# Designing a minibinder for holo-[acyl-carrier-protein] synthase

The target is bacterial holo-[acyl-carrier-protein] synthase.

Target sequence: MEIGVDIVEIDRIKKAVNNENFIRKIFTKEEINSIKQKKGESLYRHVAGRFAAKEAVSKVLGTGIGFFRWKDIEILPDKFGKPVVRLYGKALELAESRGFTRLLVSISHCRDYAVAFSMAEGGVKDESGKSFDDEADRQEGH

Starting binder: GFDFDFDFNFSEDFGLNPEEFEKMKERLQKEIEAGKFKSAEDLIRQGVKAARDVAEEMGFSEKEIKAFMRMIEEMLRRLLQ

Modelled complex:
Amino acid sequence: MEIGVDIVEIDRIKKAVNNENFIRKIFTKEEINSIKQKKGESLYRHVAGRFAAKEAVSKVLGTGIGFFRWKDIEILPDKFGKPVVRLYGKALELAESRGFTRLLVSISHCRDYAVAFSMAEGGVKDESGKSFDDEADRQEGH
Amino acid sequence: GFDFDFDFNFSEDFGLNPEEFEKMKERLQKEIEAGKFKSAEDLIRQGVKAARDVAEEMGFSEKEIKAFMRMIEEMLRRLLQ
Repeated sequence: MEIGVDIVEIDRIKKAVNNENFIRKIFTKEEINSIKQKKGESLYRHVAGRFAAKEAVSKVLGTGIGFFRWKDIEILPDKFGKPVVRLYGKALELAESRGFTRLLVSISHCRDYAVAFSMAEGGVKDESGKSFDDEADRQEGH
Repeated sequence: GFDFDFDFNFSEDFGLNPEEFEKMKERLQKEIEAGKFKSAEDLIRQGVKAARDVAEEMGFSEKEIKAFMRMIEEMLRRLLQ
């Protein structure tokens, strides 16, 4: 069972969030769009949560972020607000090579910290399911 | 939704310096990532225990420790659904 956890101090995000290069390096356009209504502390908490979640996912993949781009891990809410992981590029290739069928995340915030857990489904022993971009929602009849 | 904001106040006197924060993070990661779990319930139980131990070492109030423990429990339950 591969599980990762990360905690991010929200104050560090406050210092970084005003740097457009930081934001564009870490987040996809869709991720930025998903949080753009948020301001002040709410913005900092949600950015910190996504950042912690990308770190947690990178630990599950076993390489840390340096092996792939931050944007290779995309975390967006589904229709119920649940964070869903989509992988691209080298992160996707690595997950596939390890037989992971899904990457799960859970994100929460308290006043001072954002916390994220991640876990892989599948692996070398169990290779049945294959859903990294939530394809089940595209066709109801699968 | 599933994005939770747990509005609990870790003590205002807790400005963890960078070294203390890294120790806190490392301990939580070690306890959870390296743990041996018999079941999903066992993972949750051990994860909540790790949250308590870490919060106690950081000197959080008893109320804040309980809030942190509940946050971790809910996160793990959502993760394991």

All structures and binding effects here are model predictions, and experiments might show something different.

## The first helix and its surroundings

What happens when the binder's first helix takes Lys25→Leu, Leu28→Gly and Ile32→Phe? Predicted affinity falls sharply, and no reliable pose emerges. The original residues supply a salt bridge to target Asp6 and nonpolar contacts with target Ile7, Ile3 and Phe117. The starting design remains the incumbent, the best so far.

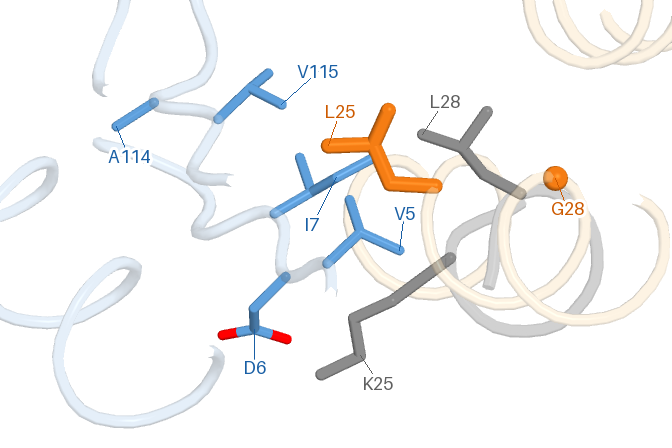
Lys25→Leu and Leu28→Gly near target Asp6 and Ile7, overlaid on the earlier pose, with old side chains gray, new ones orange and target residues blue. Throughout, dashed lines are the polar contacts of just the one model drawn; a bond that most other predictions lack is treated as absent in the text.

How do Glu22→Asp, Ile32→Lys and Arg78→Asn fare? Computed binding drops steeply, leaving the pose uncertain. Binder Glu22 and Arg78 only graze the target, so the likelier cause is putting a charge where Ile32 meets nonpolar target Ile3 and Phe117.

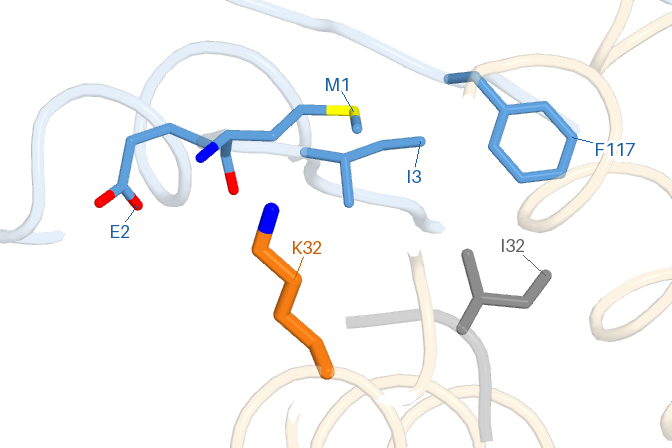
Ile32→Lys near target Ile3 and Phe117, overlaid on the earlier pose.

What about Phe4→Thr, Lys25→Met and Gln29→Tyr? The modelled interaction gets weaker. The binder shifts, with Met25 against target Val5, Ile7 and Phe117, and Tyr29 hydrogen-bonded to the target's Ile3 backbone. This apparently cannot repay the lost polar links from the helix to target Asp6 and Lys59, and from loop residue 4 to target Ser108.

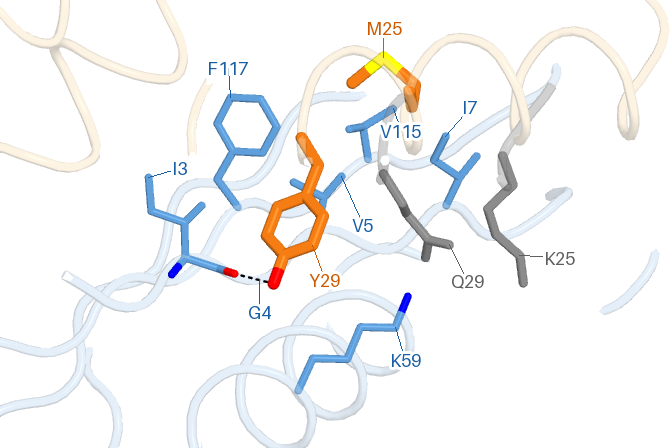
Gln29→Tyr and Lys25→Met, with target Ile3, Val5, Ile7 and Lys59.

Do Asn9→Gly and Leu16→Phe in the loops, with Val48→Thr in the second helix, change anything? Predicted binding is reduced. Phe16 settles against target Tyr113, but Gly9 loses asparagine's hydrogen bond to target Arg111, and binder Glu33 loses its salt bridge to target Lys59. Position 48 stays off the interface.

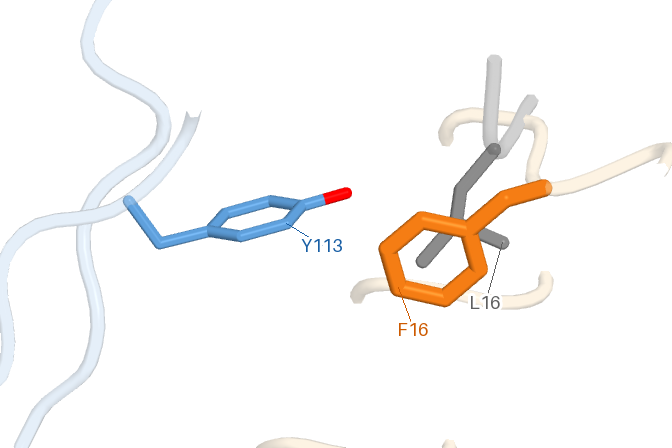
Leu16→Phe beside target Tyr113.

Where do Gly1→Asn, Glu33→Met and Phe68→Ser lead? Computed binding goes far down, with no dependable pose. Of these binder residues, only Glu33 holds the target steadily, through the Val5 backbone and Lys59, and methionine cannot supply its charge. Losing Phe68 might also loosen the binder's own fold.

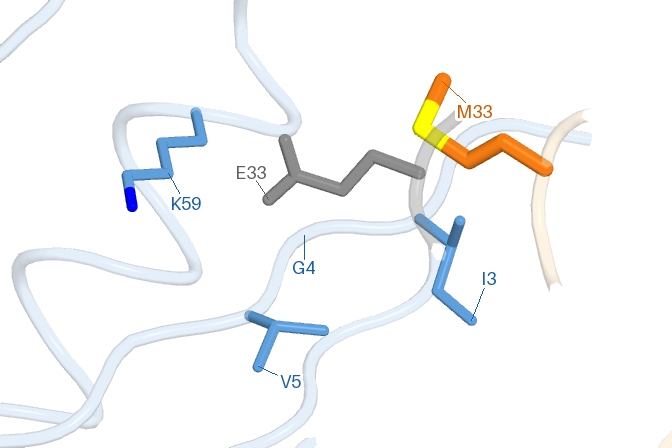
Glu33→Met near target Val5 and Lys59.

## The helices along the target's strands

What follows from Lys25→Leu, Leu28→Trp and Met75→Tyr? The modelled interaction gets much weaker, and the binder's placement is unclear. Met75, in the third helix, lies across the target's strands at Ser108, Val115 and Phe117, where a rigid ring may not fit. The salt bridge to target Asp6 is also removed, so blame is hard to assign.

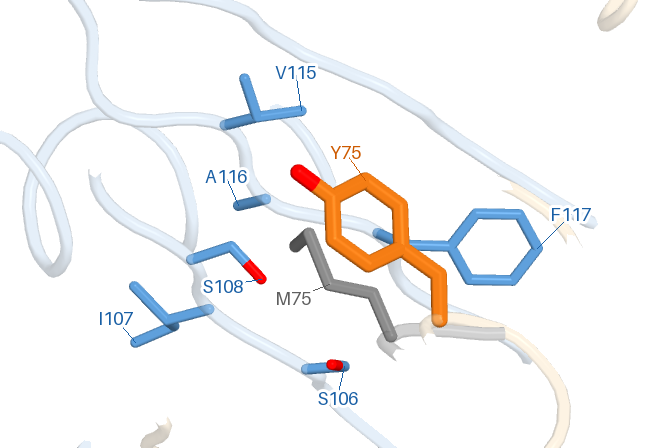
Met75→Tyr near target Ser108, Val115 and Phe117.

How does the second and third helices' packing respond to Leu43→Val, Met71→Ala and Ile72→Thr? Predicted affinity falls a long way. Val43 touches target Met1 instead of Ile3, and Ala71 no longer reaches target Ser108 or Val115, although Thr72 still meets target Phe117. The smaller side chains probably leave the interface underfilled.

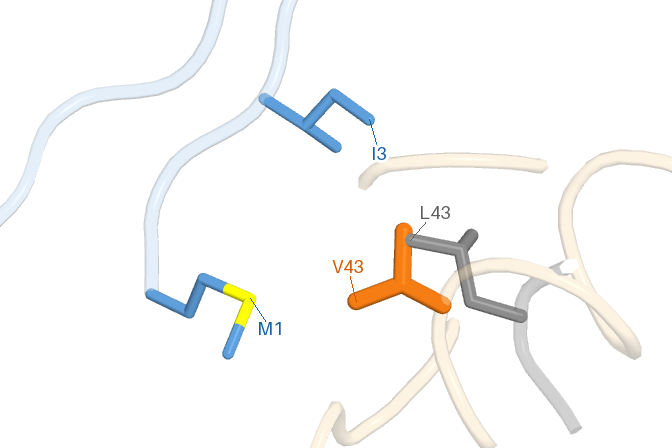
Leu43→Val with target Met1 and Ile3.

And if the replacements are Leu16→Gln, Leu43→Gly and Arg78→Tyr? Predicted binding is greatly reduced, without a trustworthy pose. Binder Leu16 and Arg78 make only glancing contacts. Glycine, however, removes the side chain that meets target Ile3 and may destabilize the second helix.

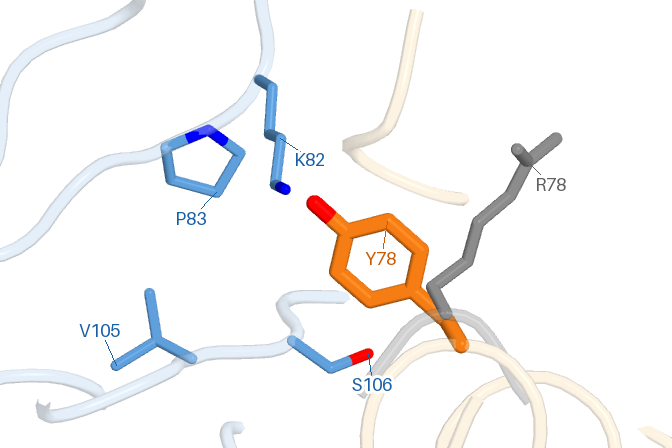
Arg78→Tyr near target Lys82 and Ser106.

What do Gly1→Asp, Asp13→Asn and Leu79→Tyr bring? Computed binding goes down heavily, and the pose is unresolved. The two loop positions have no lasting target contact, whereas Leu79 in the third helix nestles among target Leu104, Ser106, Phe117 and Met119. Tyrosine may be too bulky there.

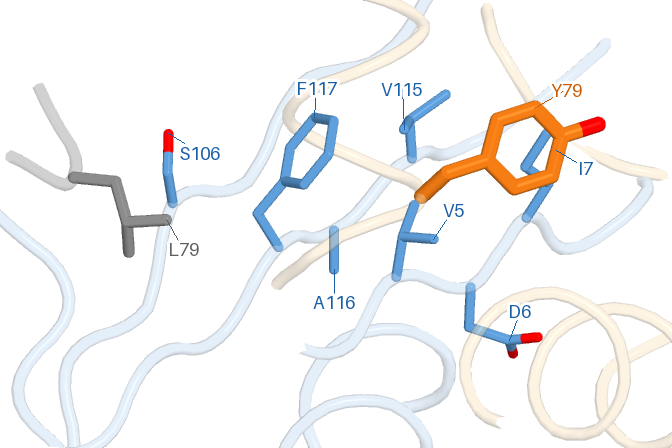
Leu79→Tyr near target Ser106 and Phe117, overlaid on the earlier pose.

## The loops and the polar contacts

What is the effect of Phe2→Trp, Phe10→Pro and Glu33→Lys? Predicted affinity falls. Trp2 adds contact with target Gly81, but Pro10 gives up target Cys110 and Tyr113. Lys33 pairs with target Glu2, abandoning target Val5 and Lys59, so a new salt bridge need not mean a net gain.

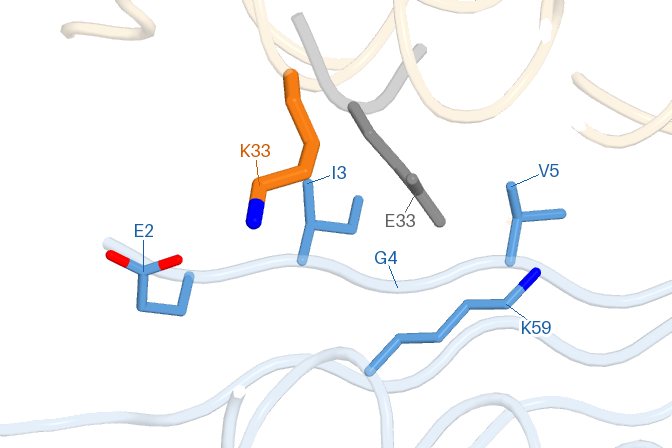
Glu33→Lys with target Glu2, Val5 and Lys59.

How does the combination of Phe10→Gln, Leu16→Phe and Met75→Tyr do? The modelled interaction weakens severely, and no pose is convincing. The binder sheds the ring that rests on target Cys110 and Tyr113. Tyr75 appears in a second large loss, consistent with crowding, though it is never tested alone.

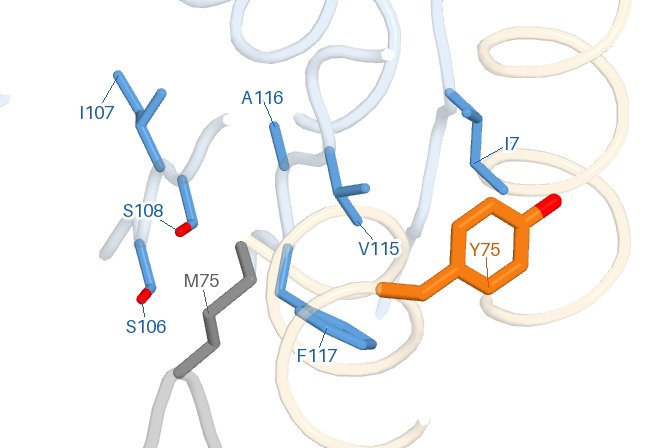
Met75→Tyr near target Ser106, Ser108 and Phe117, overlaid on the earlier pose.

What comes of Asp3→Tyr, Met24→Val and Gln29→Val? Predicted binding is much reduced. Tyr3 loses a faint contact with target Arg50, and Val24 falls short of target Tyr113. Val29 still touches target Val5 but lacks glutamine's hydrogen-bonding amide. Valine's branching also suits helices poorly.

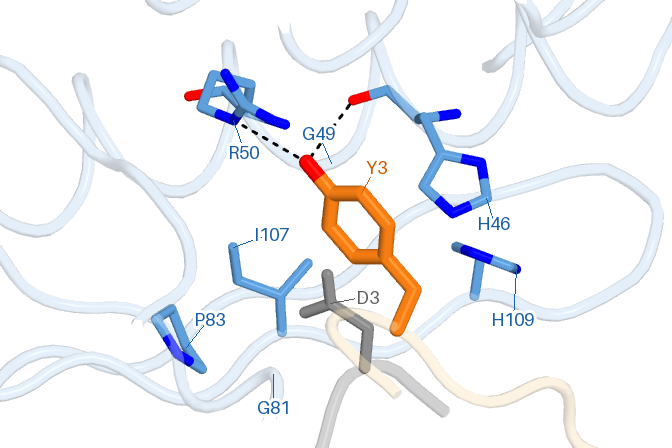
Asp3→Tyr near target His46 and Arg50.

What happens with Phe6→Ile, Glu20→Gln and Met75→Asn? Predicted affinity rises, and this variant becomes the incumbent. Asn75 adds hydrogen bonds with target Ser106 and Ser108 and the backbone of target Ile107 and Val115, suggesting that a compact amide suits this partly polar patch. In the binder's strand, Ile6 rests on target Ser108, which Phe6 only brushes, and may share the credit. Gln20 makes no steady contact.

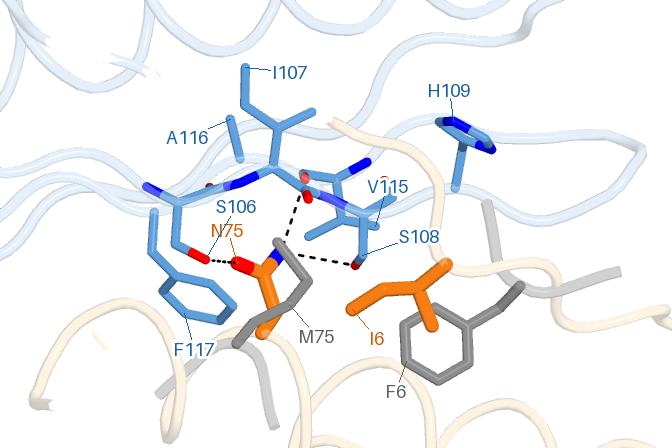
Met75→Asn and Phe6→Ile with target Ser106, Ile107, Ser108 and Val115.

## The binder's strand and nearby positions

How do Phe4→Tyr, Phe8→Leu and Leu28→Phe compare with the new incumbent? Predicted binding is essentially unchanged, so none is kept. Residue 4 moves from target Ile107 and His109 to Gly81 and Lys82, while residue 8 lets go of target Cys110 and Arg111. Phe28 trades target Ile7 for Val5 and Phe117. Gains and losses may cancel.

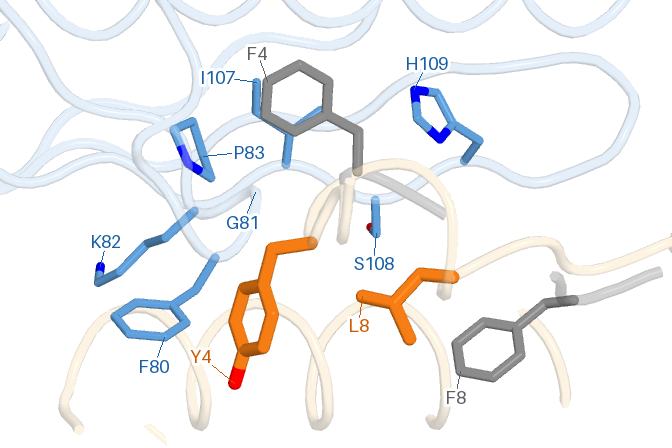
Phe4→Tyr and Phe8→Leu near target Gly81, Lys82 and His109, with the old binder overlaid on the new pose.

What about Asp3→Val, Leu16→Phe and Lys25→Glu? Computed binding goes down sharply. Val3 finds target Ile107 and His109, while Phe16 holds nothing. Glu25 pairs with target Lys59 but sits close to target Asp6, turning attraction into likely repulsion. Binder Phe21 also loses its hold on target Ile7, Val8 and Glu9.

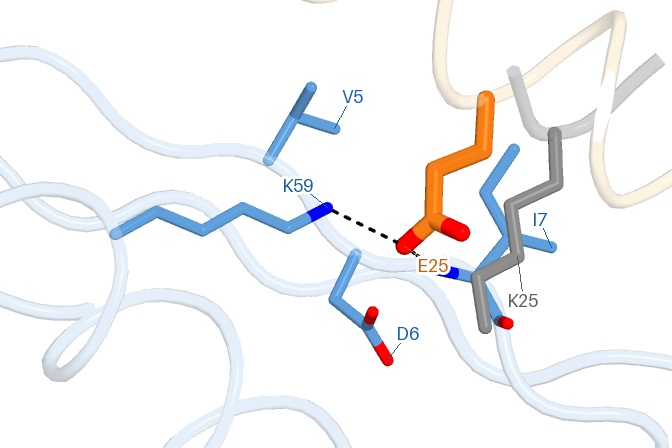
Lys25→Glu with target Asp6, Ile7 and Lys59.

What if Phe4→Tyr and Phe8→Leu come with Glu12→Ile? The modelled interaction gets stronger, and all three pass into the incumbent. Glu12 only skims target Arg111, whereas Ile12 lies against target Tyr113 and forms a backbone hydrogen bond with target Asp112. Tyr4 merely grazes target Gly81, but binder Ile6 and Leu8 pair backbone to backbone with target Ile107 and His109. Since the earlier round with Tyr4 and Leu8 is neutral, the difference seems to lie in gaining Ile12, retaining Leu28, or both.

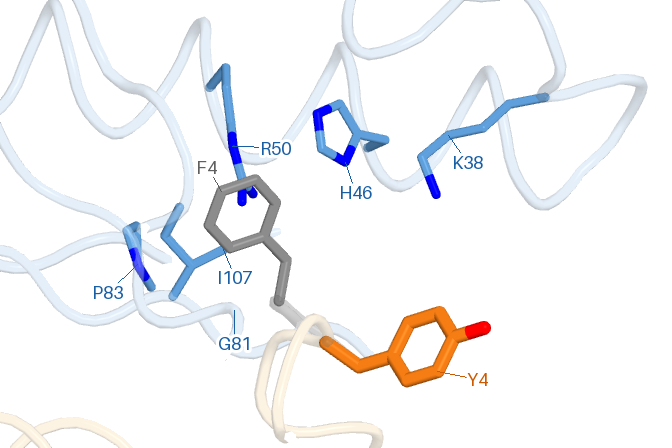
Phe4→Tyr near target Gly81, Pro83 and Ile107.

How do Leu8→Phe, Phe14→Leu and Gly35→Tyr turn out? Predicted binding is improved, and these replacements are kept. Phe8 preserves the backbone pairing with target His109 and adds packing against it and target Cys110. Elsewhere, binder Asp3 gains a salt bridge to target Arg50, and binder Tyr4 a backbone bond to target Gly81. Leu14 gives up target Tyr113 and Tyr35 has no steady partner, so contacts do not explain any benefit from those two.

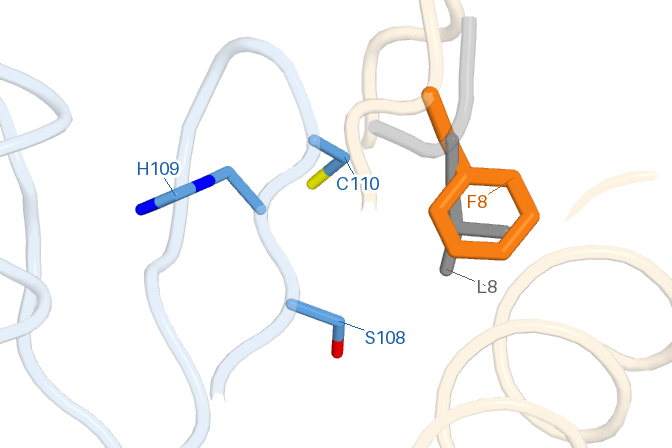
Leu8→Phe with target Ser108, His109 and Cys110.

## What this target wants

That last incumbent is the best design overall, with a confidently modelled interface and predicted binding far stronger than at the start. It carries Phe4→Tyr, Phe6→Ile, Glu12→Ile, Phe14→Leu, Glu20→Gln, Gly35→Tyr and Met75→Asn, with Phe8 restored.

Final binder: GFDYDIDFNFSIDLGLNPEQFEKMKERLQKEIEAYKFKSAEDLIRQGVKAARDVAEEMGFSEKEIKAFMRMIEENLRRLLQ

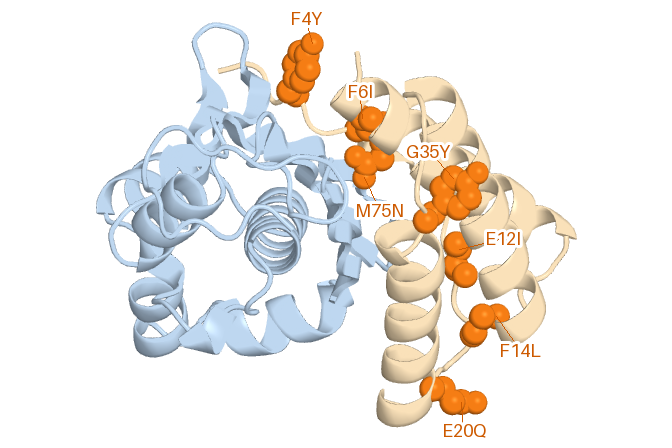
The whole final complex, with the target pale blue, the binder pale orange and side chains that differ from the start as orange spheres.

The predictions favor a binder strand that pairs with target Ile107 and His109, with nonpolar Ile6, Phe8, Phe10 and Ile12 covering the target from Ser108 to Tyr113. Acidic binder residues at 3, 5 and 7 complement target Lys38, Arg50 and Arg45.

In the binder's first helix, they favor a positive charge at 25 for target Asp6, an amide at 29 for target Val5 and Asp6, and a negative charge at 33 for target Lys59. Nonpolar Phe21, Met24, Ile32 and the second helix's Leu43 cover target Ile3, Ile7, Tyr113 and Phe117. In the third helix, they favor a small amide at 75 for the target's serines, flanked by nonpolar Met71, Ile72 and Leu79.

The models tend to disfavor reversing the charges at binder positions 25 and 33, placing a charge at 32, shrinking 24, 43 or 71, and putting tyrosine at 75 or 79. Because every round combines replacements, these preferences for single positions remain inferences.